# A nanobody against 5-formyltetrahydrofolate cyclo-ligase

A surface that mixes nonpolar side chains with charged groups and exposed backbone poses a double problem: a binder must cover the former while replacing the water that solvates the latter. Such a site, formed by helix, strand and loop residues of a Bacillaceae 5-formyltetrahydrofolate cyclo-ligase, was the target of this nanobody (VHH). Every structure and binding effect described here was predicted by computation rather than measured.

Target sequence: MEGYNIIWRCAFVKKELRKKGLDILKSLVGEERNKISTEIEKSLYQTELWKKSNVIGITISQAHEIDTYPVIKNAWEDGKQVAIPKCYPKQNQLVFYQFTSFDDLETVYYGLKEPIMEKTKELHRDEIDLMIVPGLLFDNRGYRIGYGGGYYDRYLVHFPNHTIALATNRQLVEEVPNDVYDIPVQHLITESGVIY

Starting nanobody: QVQLQESGGGLVQTGGSLRLSCKASGRISDFKTLAWSRQAPGKQREFVASIFAKDGSTYYSGSVKGRFTVSRDNAKETVYLQMNDLKPEDSAVYYCAARPPRPSIPPGGLYDYWGRGTQVTVSS

Backbone model:
């Protein structure tokens, strides 16, 4: 009973935190979102980790999220390979695919962009040097509140390379509820620079 | 503090087999992930295989998949790497590593605990 009650309380708190994180992201509009994204980009490109990475894993941002399109374009201009995830709900997993043009994408449910299989090549975890990990809220230990599917936690458990999250300062919280199954990110960059 | 100690390395001919062991001074069930990495002279350290302590799931690099198997024995506090069909390009120092259940503040590197390594040499 005690373990059941603790698990129930953690799930409830995470649900409330997801709502908070979604509301913060939806409040990012127009020029504010662009300014935040630009400052994050400047800080990211100056890191030694970005400079030495040749293969980047990253999501295609939705309208409310921190903008990843310029990061993808910069990676390509710099000669890096870029991989994006496709979600496989029946297997509860993500698989990353290298793509070389936004024309290699299709729009799926909820406006998500995913790779067109015939135009893209699967990259395995160990072939990706740096993973840009999405999230709704982050704490100072690298834990995050995600969208609730646990896909990145399952992916990152065997991911052998570096992770960075990109976020606005508003997405930082004192503590994210976590357990042994949650995988923290190593680094966090905001419009204030490299936080950790 | 947990210490990791690799053993079982040595010289073997192409096509041969070796089994590496990684003994922990603490409980391996208390870690999140345990992994094997390797480093050849003049090359960067590269991932070989990992095992998730909770569910026993495994993952292998493309260069070793189908030839190597990672496993564990919680009673002996040991993780194993069974290496079959060895090739000269498998020659390296092999390291055992572990990700703790809870990261430092701020988060550190991917693995907090590393062994000293054991040499594997595959001759033609």
């Amino acid at each position: 009973m005690e373990g059941y009650n603790i698990i129930w309380r953690c799930a409830f708190v995470k649900k409330e935190l997801r709502k908070k994180g979604l509301d913060i992201l939806k409040s990012l509009v127009g020029e504010e979102r662009n300014k935040i994204s630009t400052e994050i980009e400047k800080s990211l490109y100056q890191t030694e980790l970005w400079k030495k990475s040749n293969v980047i894993g990253i999501t295609i941002s939705q309208a409310h999220e921190i903008d990843t399109y310029p990061v993808i374009k910069n990676a390509w201009e710099d000669g890096k390979q870029v991989a994006i995830p496709k979600c496989y709900p029946k297997q509860n997993q993500l698989v990353f695919y290298q793509f070389t043009s936004f024309d290699d994408l299709e729009t799926v449910y909820y406006g998500l962009k995913e790779p067109i299989m015939e135009k893209t090549k699967e990259l395995h975890r160990d072939e990706i040097d740096l993973m840009i990990v999405p999230g709704l809220l982050f704490d100072n230990r690298g834990y995050r509140i995600g969208y609730g599917g646990g896909y990145y936690d399952r992916y990152l458990v065997h991911f052998p390379n570096h992770t960075i999250a990109l976020a606005t300062n508003r997405q930082l919280v004192e503590e994210v509820p976590n357990d042994v199954y949650d995988i923290p990110v190593q680094h966090l960059i905001t419009e204030s620079g490299v936080i950790y | 503090q947990v210490q990791l100690q690799e053993s079982g390395g040595g010289l073997v001919q192409t096509g041969g087999s070796l089994r590496l062991s990684c003994k922990a001074s603490g409980r391996i069930s208390d870690f999140k992930t345990l992994a094997w990495s390797r480093q050849a002279p003049g090359k960067q350290r590269e991932f070989v295989a990992s095992i998730f302590a909770k569910d026993g799931s495994t993952y292998y690099s493309g260069s070793v998949k189908g030839r190597f198997t990672v496993s564990r024995d919680n009673a002996k506090e040991t993780v194993y790497l069974q290496m079959n069909d060895l090739k000269p390009e498998d020659s390296a120092v092999y390291y055992c590593a572990a990700r703790p259940p809870r990261p430092s503040i701020p988060p550190g590197g991917l693995y907090d605990y590393w062994g000293r390594g054991t040499q594997v040499t595959v001759s033609s």

Numbering is sequential along each chain and follows no antibody scheme. Residues cited up to 111 are the binder's, and those from 124 upward are the target's.

At the start, the binder's first recognition loop, CDR1, hydrogen-bonded to target backbone at Val157, Val180 and Asp182. CDR2 gathered around His158 and Tyr181, while CDR3 reached toward Arg141 and Tyr196. Each variant was made from, and compared with, the best design so far, called the baseline.

## 1. Positions 50 and 107

With leucine in place of both Ser50 and Pro107, the variant scored far below the baseline. Ser50 had hydrogen-bonded to target His158, and Pro107 had rested against Arg141, Gln186 and Tyr196. Leucine offers neither a hydroxyl nor a rigid ring, but the variant could not be placed reliably on the target, so the cause remained uncertain.

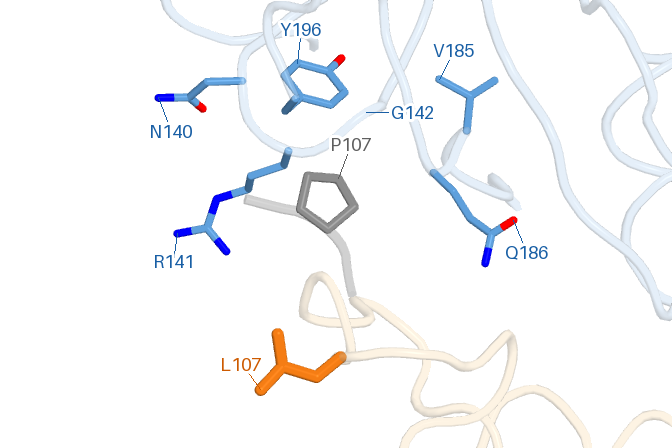
Leucine (orange) in place of Pro107 (gray), overlaid on the earlier pose, with target residues including Arg141, Gln186 and Tyr196 in blue. Each close-up shows one of several predicted models, with close polar atoms joined by dashes; the text follows the consensus of the predictions, so the two can differ.

## 2. Positions 32 and 101

A variant with leucine in place of Lys32 and valine in place of Pro101 was predicted to bind better. Lys32 had hydrogen-bonded to the target backbone at Val180 and Asp182; Leu32 instead packed against Tyr181 and Ile183. Pro101 had only grazed Tyr143, whereas Val101 covered Val180. Nonpolar burial plausibly outweighed the lost hydrogen bonds, and binder Arg102 also no longer lay near the like-charged Arg141. Both substitutions entered the baseline.

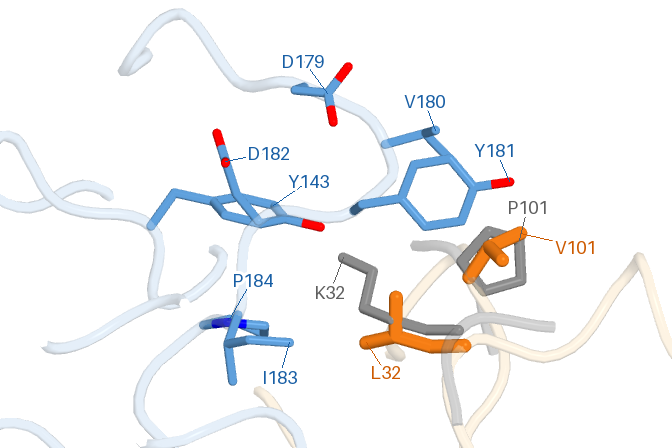
Leucine in place of Lys32 and valine in place of Pro101, with target Val180, Tyr181 and Ile183.

## 3. Positions 33 and 106

Isoleucine in place of Thr33 and arginine in place of Pro106 had a negative predicted effect. Ile33 touched target Val157 but lacked threonine's hydroxyl for bonding to its backbone. Arg106 found no lasting partner where proline had met Tyr196, and neighboring Pro107 lost much of its packing. Either substitution could have been responsible, and neither was kept.

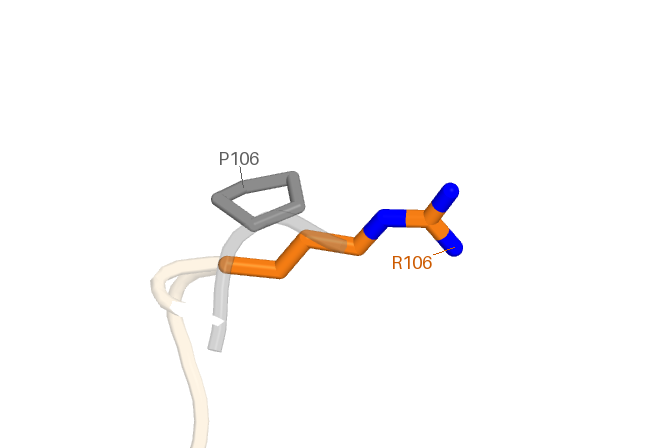
Arginine in place of Pro106, with the old binder overlaid on the new pose and no target residue near enough to show.

## 4. Positions 32 and 107

Tryptophan in place of Leu32, paired with alanine in place of Pro107, scored far below the baseline. Despite its size, the indole kept target Ile183 but lost Tyr181. Alanine held none of proline's contacts with Arg141, Val185, Gln186 and Tyr196. Binder Val101, Ile105 and Pro106 also lost packing, suggesting a wider loosening of CDR3.

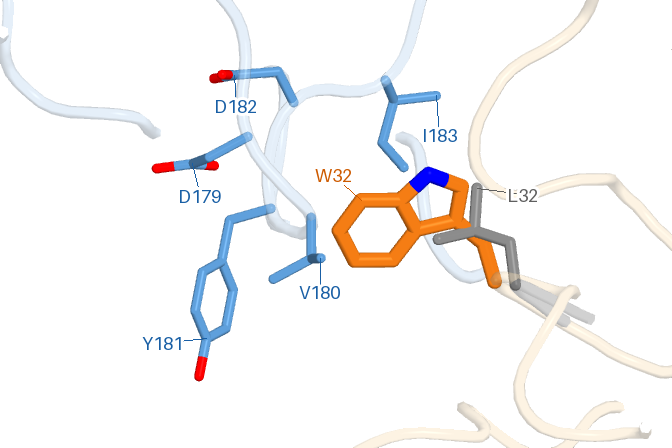
Tryptophan in place of Leu32, with target Tyr181 and Ile183.

## 5. Positions 51, 59 and 107

This variant carried tryptophan in place of Ile51, valine in place of Tyr59 and asparagine in place of Pro107, and was predicted to bind far worse. No dependable complex emerged. Tyr59 had packed against target Arg125 and His158 while hydrogen-bonding to Asp126 and the Arg125 backbone, a role valine could hardly fill. Lost Pro107 packing or added bulk at the marginal position 51 may also have mattered.

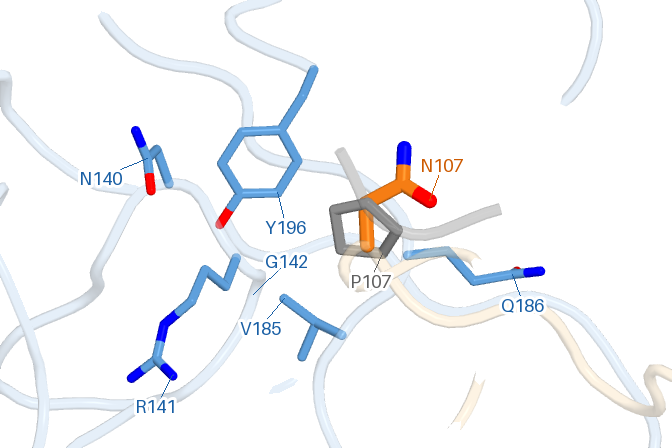
Asparagine in place of Pro107, with target Arg141, Val185, Gln186 and Tyr196.

## 6. Positions 32, 57 and 101

Phenylalanine in place of Leu32, aspartate in place of Ser57 and lysine in place of Val101 had a strongly negative predicted effect. Leu32 and Val101 had covered target Val180, Tyr181 and Ile183, and Ser57 had bonded to His158. A rigid ring and a charge may have suited that nonpolar patch poorly, but without a trustworthy structure the substitutions could not be judged separately.

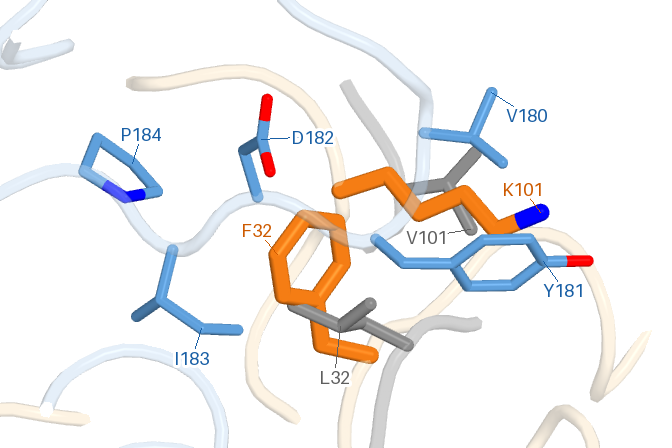
Phenylalanine in place of Leu32 and lysine in place of Val101, with target Val180, Tyr181 and Ile183.

## 7. Positions 52 and 99

With glycine in place of Phe52 and glutamine in place of Arg99, the design scored below the baseline. The phenyl ring had lain against target Val157 and Tyr181, whereas glycine scarcely reached the surface. Gln99 lost even the light contacts of arginine. New contacts appeared elsewhere, but Leu32 left Tyr181 and Arg102 again approached Arg141, consistent with a less favorable seating.

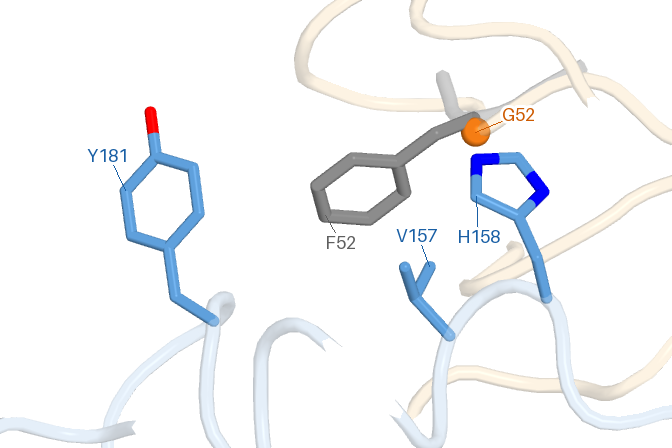
Glycine in place of Phe52, with target Val157, His158 and Tyr181.

## 8. Positions 51, 109 and 110

Leucine in place of Ile51, tyrosine in place of Gly109 and proline in place of Leu110 had a positive predicted effect. Gly109 had offered a backbone hydrogen bond to target Gln186; tyrosine packed against Val185 and Gln186 and bonded to the Pro184 backbone. Pro110 kept Pro160 but released Asn161, and Leu51 remained peripheral. The tyrosine's added surface was a plausible source of the gain, even though Pro107 lost Arg141 and Tyr196. All three substitutions were carried forward.

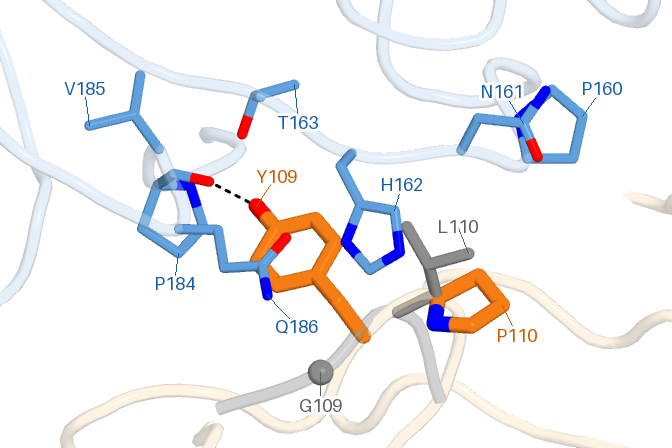
Tyrosine in place of Gly109 and proline in place of Leu110, with target Pro160, Pro184, Val185 and Gln186.

## 9. Positions 33 and 54

The variant bearing leucine in place of Thr33 and arginine in place of Lys54 was predicted to bind worse. Leu33 exchanged a hydrogen bond to the target's Val157 backbone for simple packing, while Arg54 lay against Tyr181 as lysine had. The lost bond was the visible difference, although a cost from the bulkier guanidinium group could not be excluded.

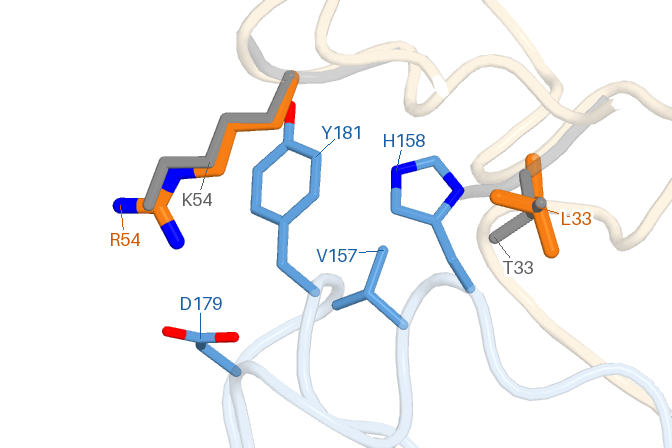
Leucine in place of Thr33 and arginine in place of Lys54, with target Val157 and Tyr181.

## 10. Positions 32 and 33

Methionine in place of Leu32, with leucine in place of Thr33, scored about level with the baseline, which was retained. Flexible methionine preserved the packing against target Tyr181 and Ile183. Leu33 again gave up the Val157 hydrogen bond, and Tyr109 gained contact with His162. That bond was therefore apparently dispensable in this setting, or its loss was offset.

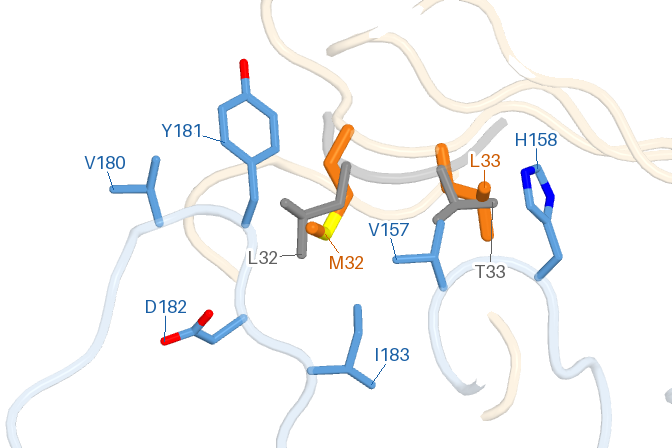
Methionine in place of Leu32 and leucine in place of Thr33, with target Val157, Tyr181 and Ile183.

## 11. Positions 51, 57 and 59

For isoleucine in place of Leu51, leucine in place of Ser57 and tryptophan in place of Tyr59, the predicted effect was strongly negative. The binding geometry was left unresolved. Isoleucine had served in earlier baselines, so suspicion fell on the other substitutions, which added bulk and removed hydroxyls where the binder had hydrogen-bonded to target Arg125, Asp126 and His158.

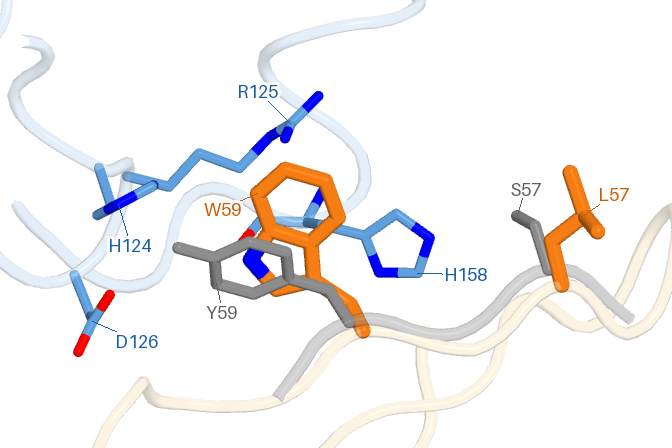
Tryptophan in place of Tyr59 and leucine in place of Ser57, overlaid on the earlier pose, with target Arg125, Asp126 and His158.

## 12. Positions 57, 106 and 111

Threonine in place of Ser57, tyrosine in place of Pro106 and serine in place of Tyr111 together scored far below the baseline. No credible arrangement on the target was found, and the old contacts did little to explain why. Threonine could in principle have kept serine's bond to His158, while Pro106 and Tyr111 had only brushed Gln186 and Pro160, respectively.

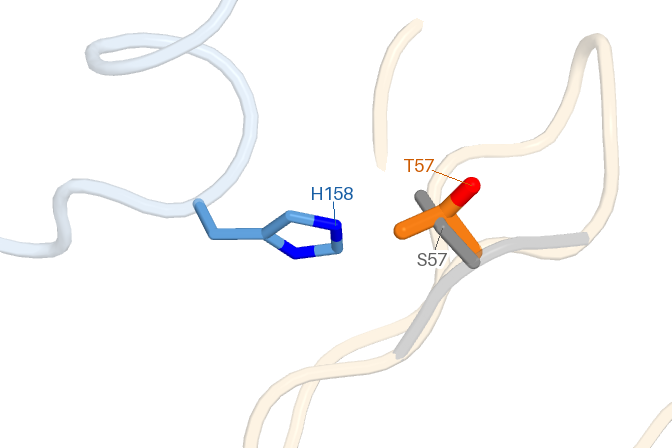
Threonine in place of Ser57, overlaid on the earlier pose, with target His158.

## 13. Positions 57 and 106

With aspartate in place of Ser57 and threonine in place of Pro106, the nanobody was predicted to bind better. Asp57 kept the hydrogen bond to target His158, and a carboxylate is a good partner for imidazole. Thr106 made no persistent contact, yet CDR3 shifted: Arg99 packed against Ile183, Val101 reached Tyr181, and Arg102 bonded backbone to backbone with Val180, while Ile105 left Arg141. Removing proline's constraint may have let the loop settle. Both substitutions joined the baseline, suggesting that aspartate alone had not undone variant 6.

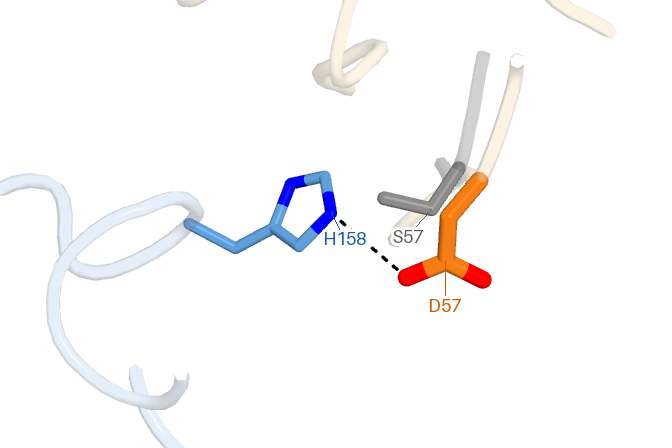
Aspartate in place of Ser57, with target His158.

## 14. Positions 33 and 109

Serine in place of Thr33 and histidine in place of Tyr109 produced a large negative predicted effect. In the baseline, Tyr109 had packed against target Thr163, Val185 and Gln186 and bonded to Thr163 and the Pro184 backbone; the shorter histidine merely skimmed His162 and Gln186. Ser33 lost the Val157 bond despite keeping a hydroxyl, perhaps because threonine's methyl group had helped orient it.

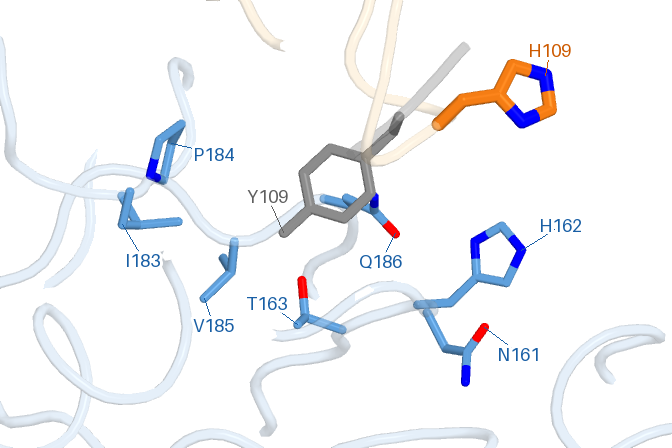
Histidine in place of Tyr109, with target His162, Thr163, Pro184 and Gln186.

## 15. Positions 32 and 102

A variant with tyrosine in place of Leu32 and lysine in place of Arg102 scored below the baseline. Tyr32 preserved leucine's packing and added a hydrogen bond to the target's Tyr181 backbone. Lys102 still touched Val180, but the backbone bond there disappeared, as did the Arg99 bond to Leu156 and Val101's contact with Tyr181. The local gain seemingly failed to repay these CDR3 losses.

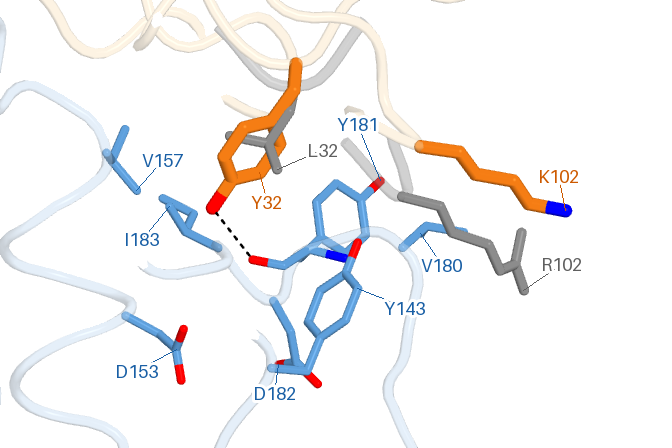
Tyrosine in place of Leu32 and lysine in place of Arg102, with target Val157, Val180, Tyr181 and Ile183.

## 16. Positions 59 and 105

Given isoleucine in place of Tyr59 and methionine in place of Ile105, the design was predicted to bind far worse. Ile59 retained only target His158, losing the hydrogen bonds to Arg125 and Asp126. Met105 kept Gln186 and Tyr196 and traded Pro184 for Arg141. Because methionine stayed engaged, the missing phenol seemed the likelier cause, although CDR3 contacts also rearranged.

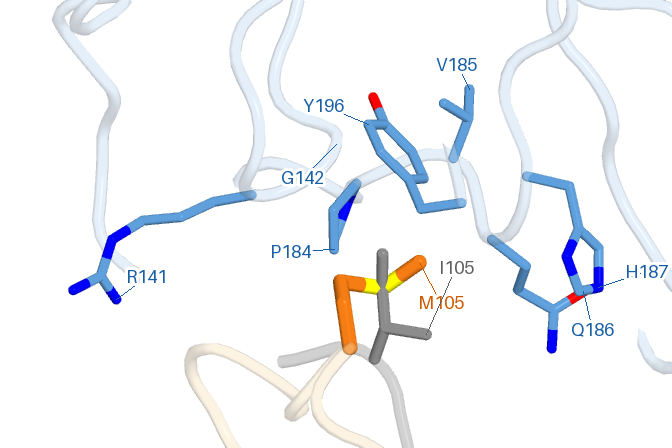
Methionine in place of Ile105, with target Arg141, Pro184, Gln186 and Tyr196.

## 17. Positions 105 and 110

Leucine in place of both Ile105 and Pro110 scored far below the baseline. Isoleucine had fitted against target Pro184, Gln186 and Tyr196, but its isomer made no stable contact. Leu110 still met Pro160. The losses extended to CDR1, where Leu32 and Thr33 lost their interactions with Val157, so altered branching or a less rigid loop may have shifted the whole binder.

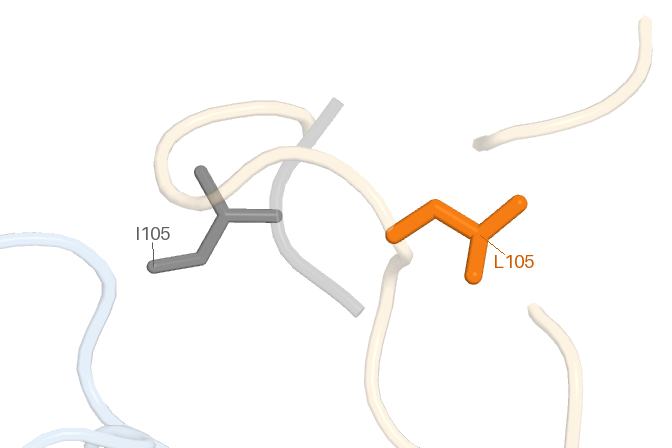
Leucine in place of Ile105, with the old binder overlaid on the new pose and no target residue near enough to show.

## 18. Positions 52 and 102

For leucine in place of Phe52 and glycine in place of Arg102, the predicted effect was strongly negative. Leu52 reached target Val157 but not Tyr181. Gly102 lost both the packing and the backbone bond at Val180, and Arg99 lost its bonds to Leu156 and Val157. Glycine can form the same backbone bond as arginine, so its flexibility or missing side chain probably left the loop poorly positioned.

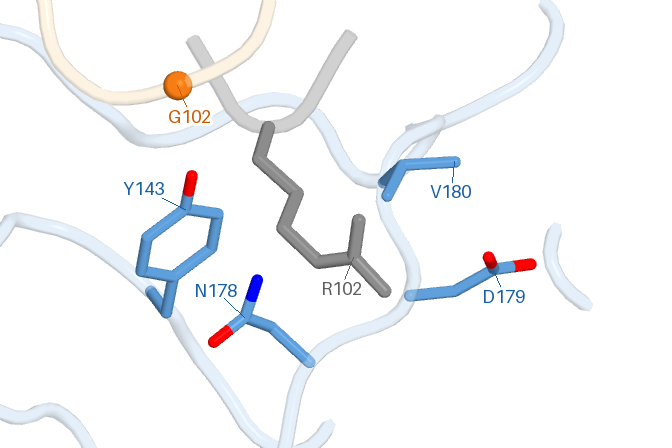
Glycine in place of Arg102, with target Tyr143 and Val180.

## The final design and the target's preferences

Variant 13 was the best overall, scoring far above the starting design with a confidently predicted interface. It carried Leu32 and Val101 from variant 2, Leu51, Tyr109 and Pro110 from variant 8, and its own Asp57 and Thr106.

Final nanobody: QVQLQESGGGLVQTGGSLRLSCKASGRISDFLTLAWSRQAPGKQREFVASLFAKDGDTYYSGSVKGRFTVSRDNAKETVYLQMNDLKPEDSAVYYCAARPVRPSITPGYPYDYWGRGTQVTVSS

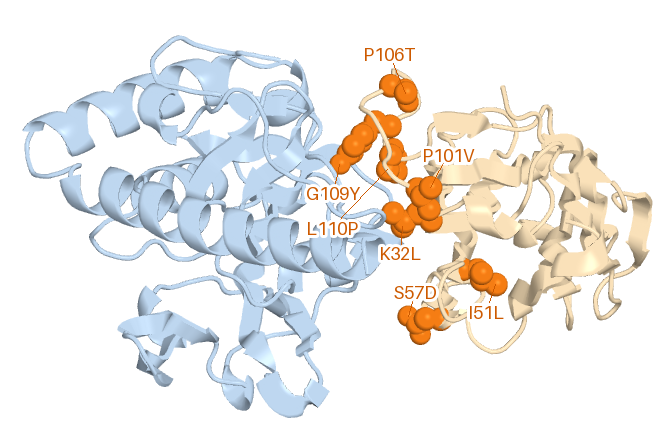
The final complex, with the target pale blue, the binder pale orange and side chains that differ from the start as orange spheres.

Because substitutions always came in groups, preferences at single positions remained inferences. Over the target's nonpolar patch of Val157, Val180, Tyr181 and Ile183, the predictions favored leucine at binder position 32, with methionine apparently tolerated, phenylalanine at 52 and valine at 101. Around Arg125, Asp126 and His158, they favored hydrogen-bonding side chains: Ser50, Asp57 and Tyr59. Target backbone was met by Thr33, Arg99 and the main chain of Arg102. Along Pro184 to Gln186, the favored partners were a β-branched Ile105 and a tyrosine at 109 that both packed and hydrogen-bonded, with Pro110 covering Pro160 nearby.

The predictions disfavored variants with aromatic rings at 32, smaller side chains at 52 or 109, or replacements for Tyr59, Arg102 or Ile105. Early variants lacking Pro107 also fared badly, although the prolines at 101 and 106 proved replaceable. Overall, the predictions favored closely fitted nonpolar packing that left the hydrogen bonds around target His158 intact.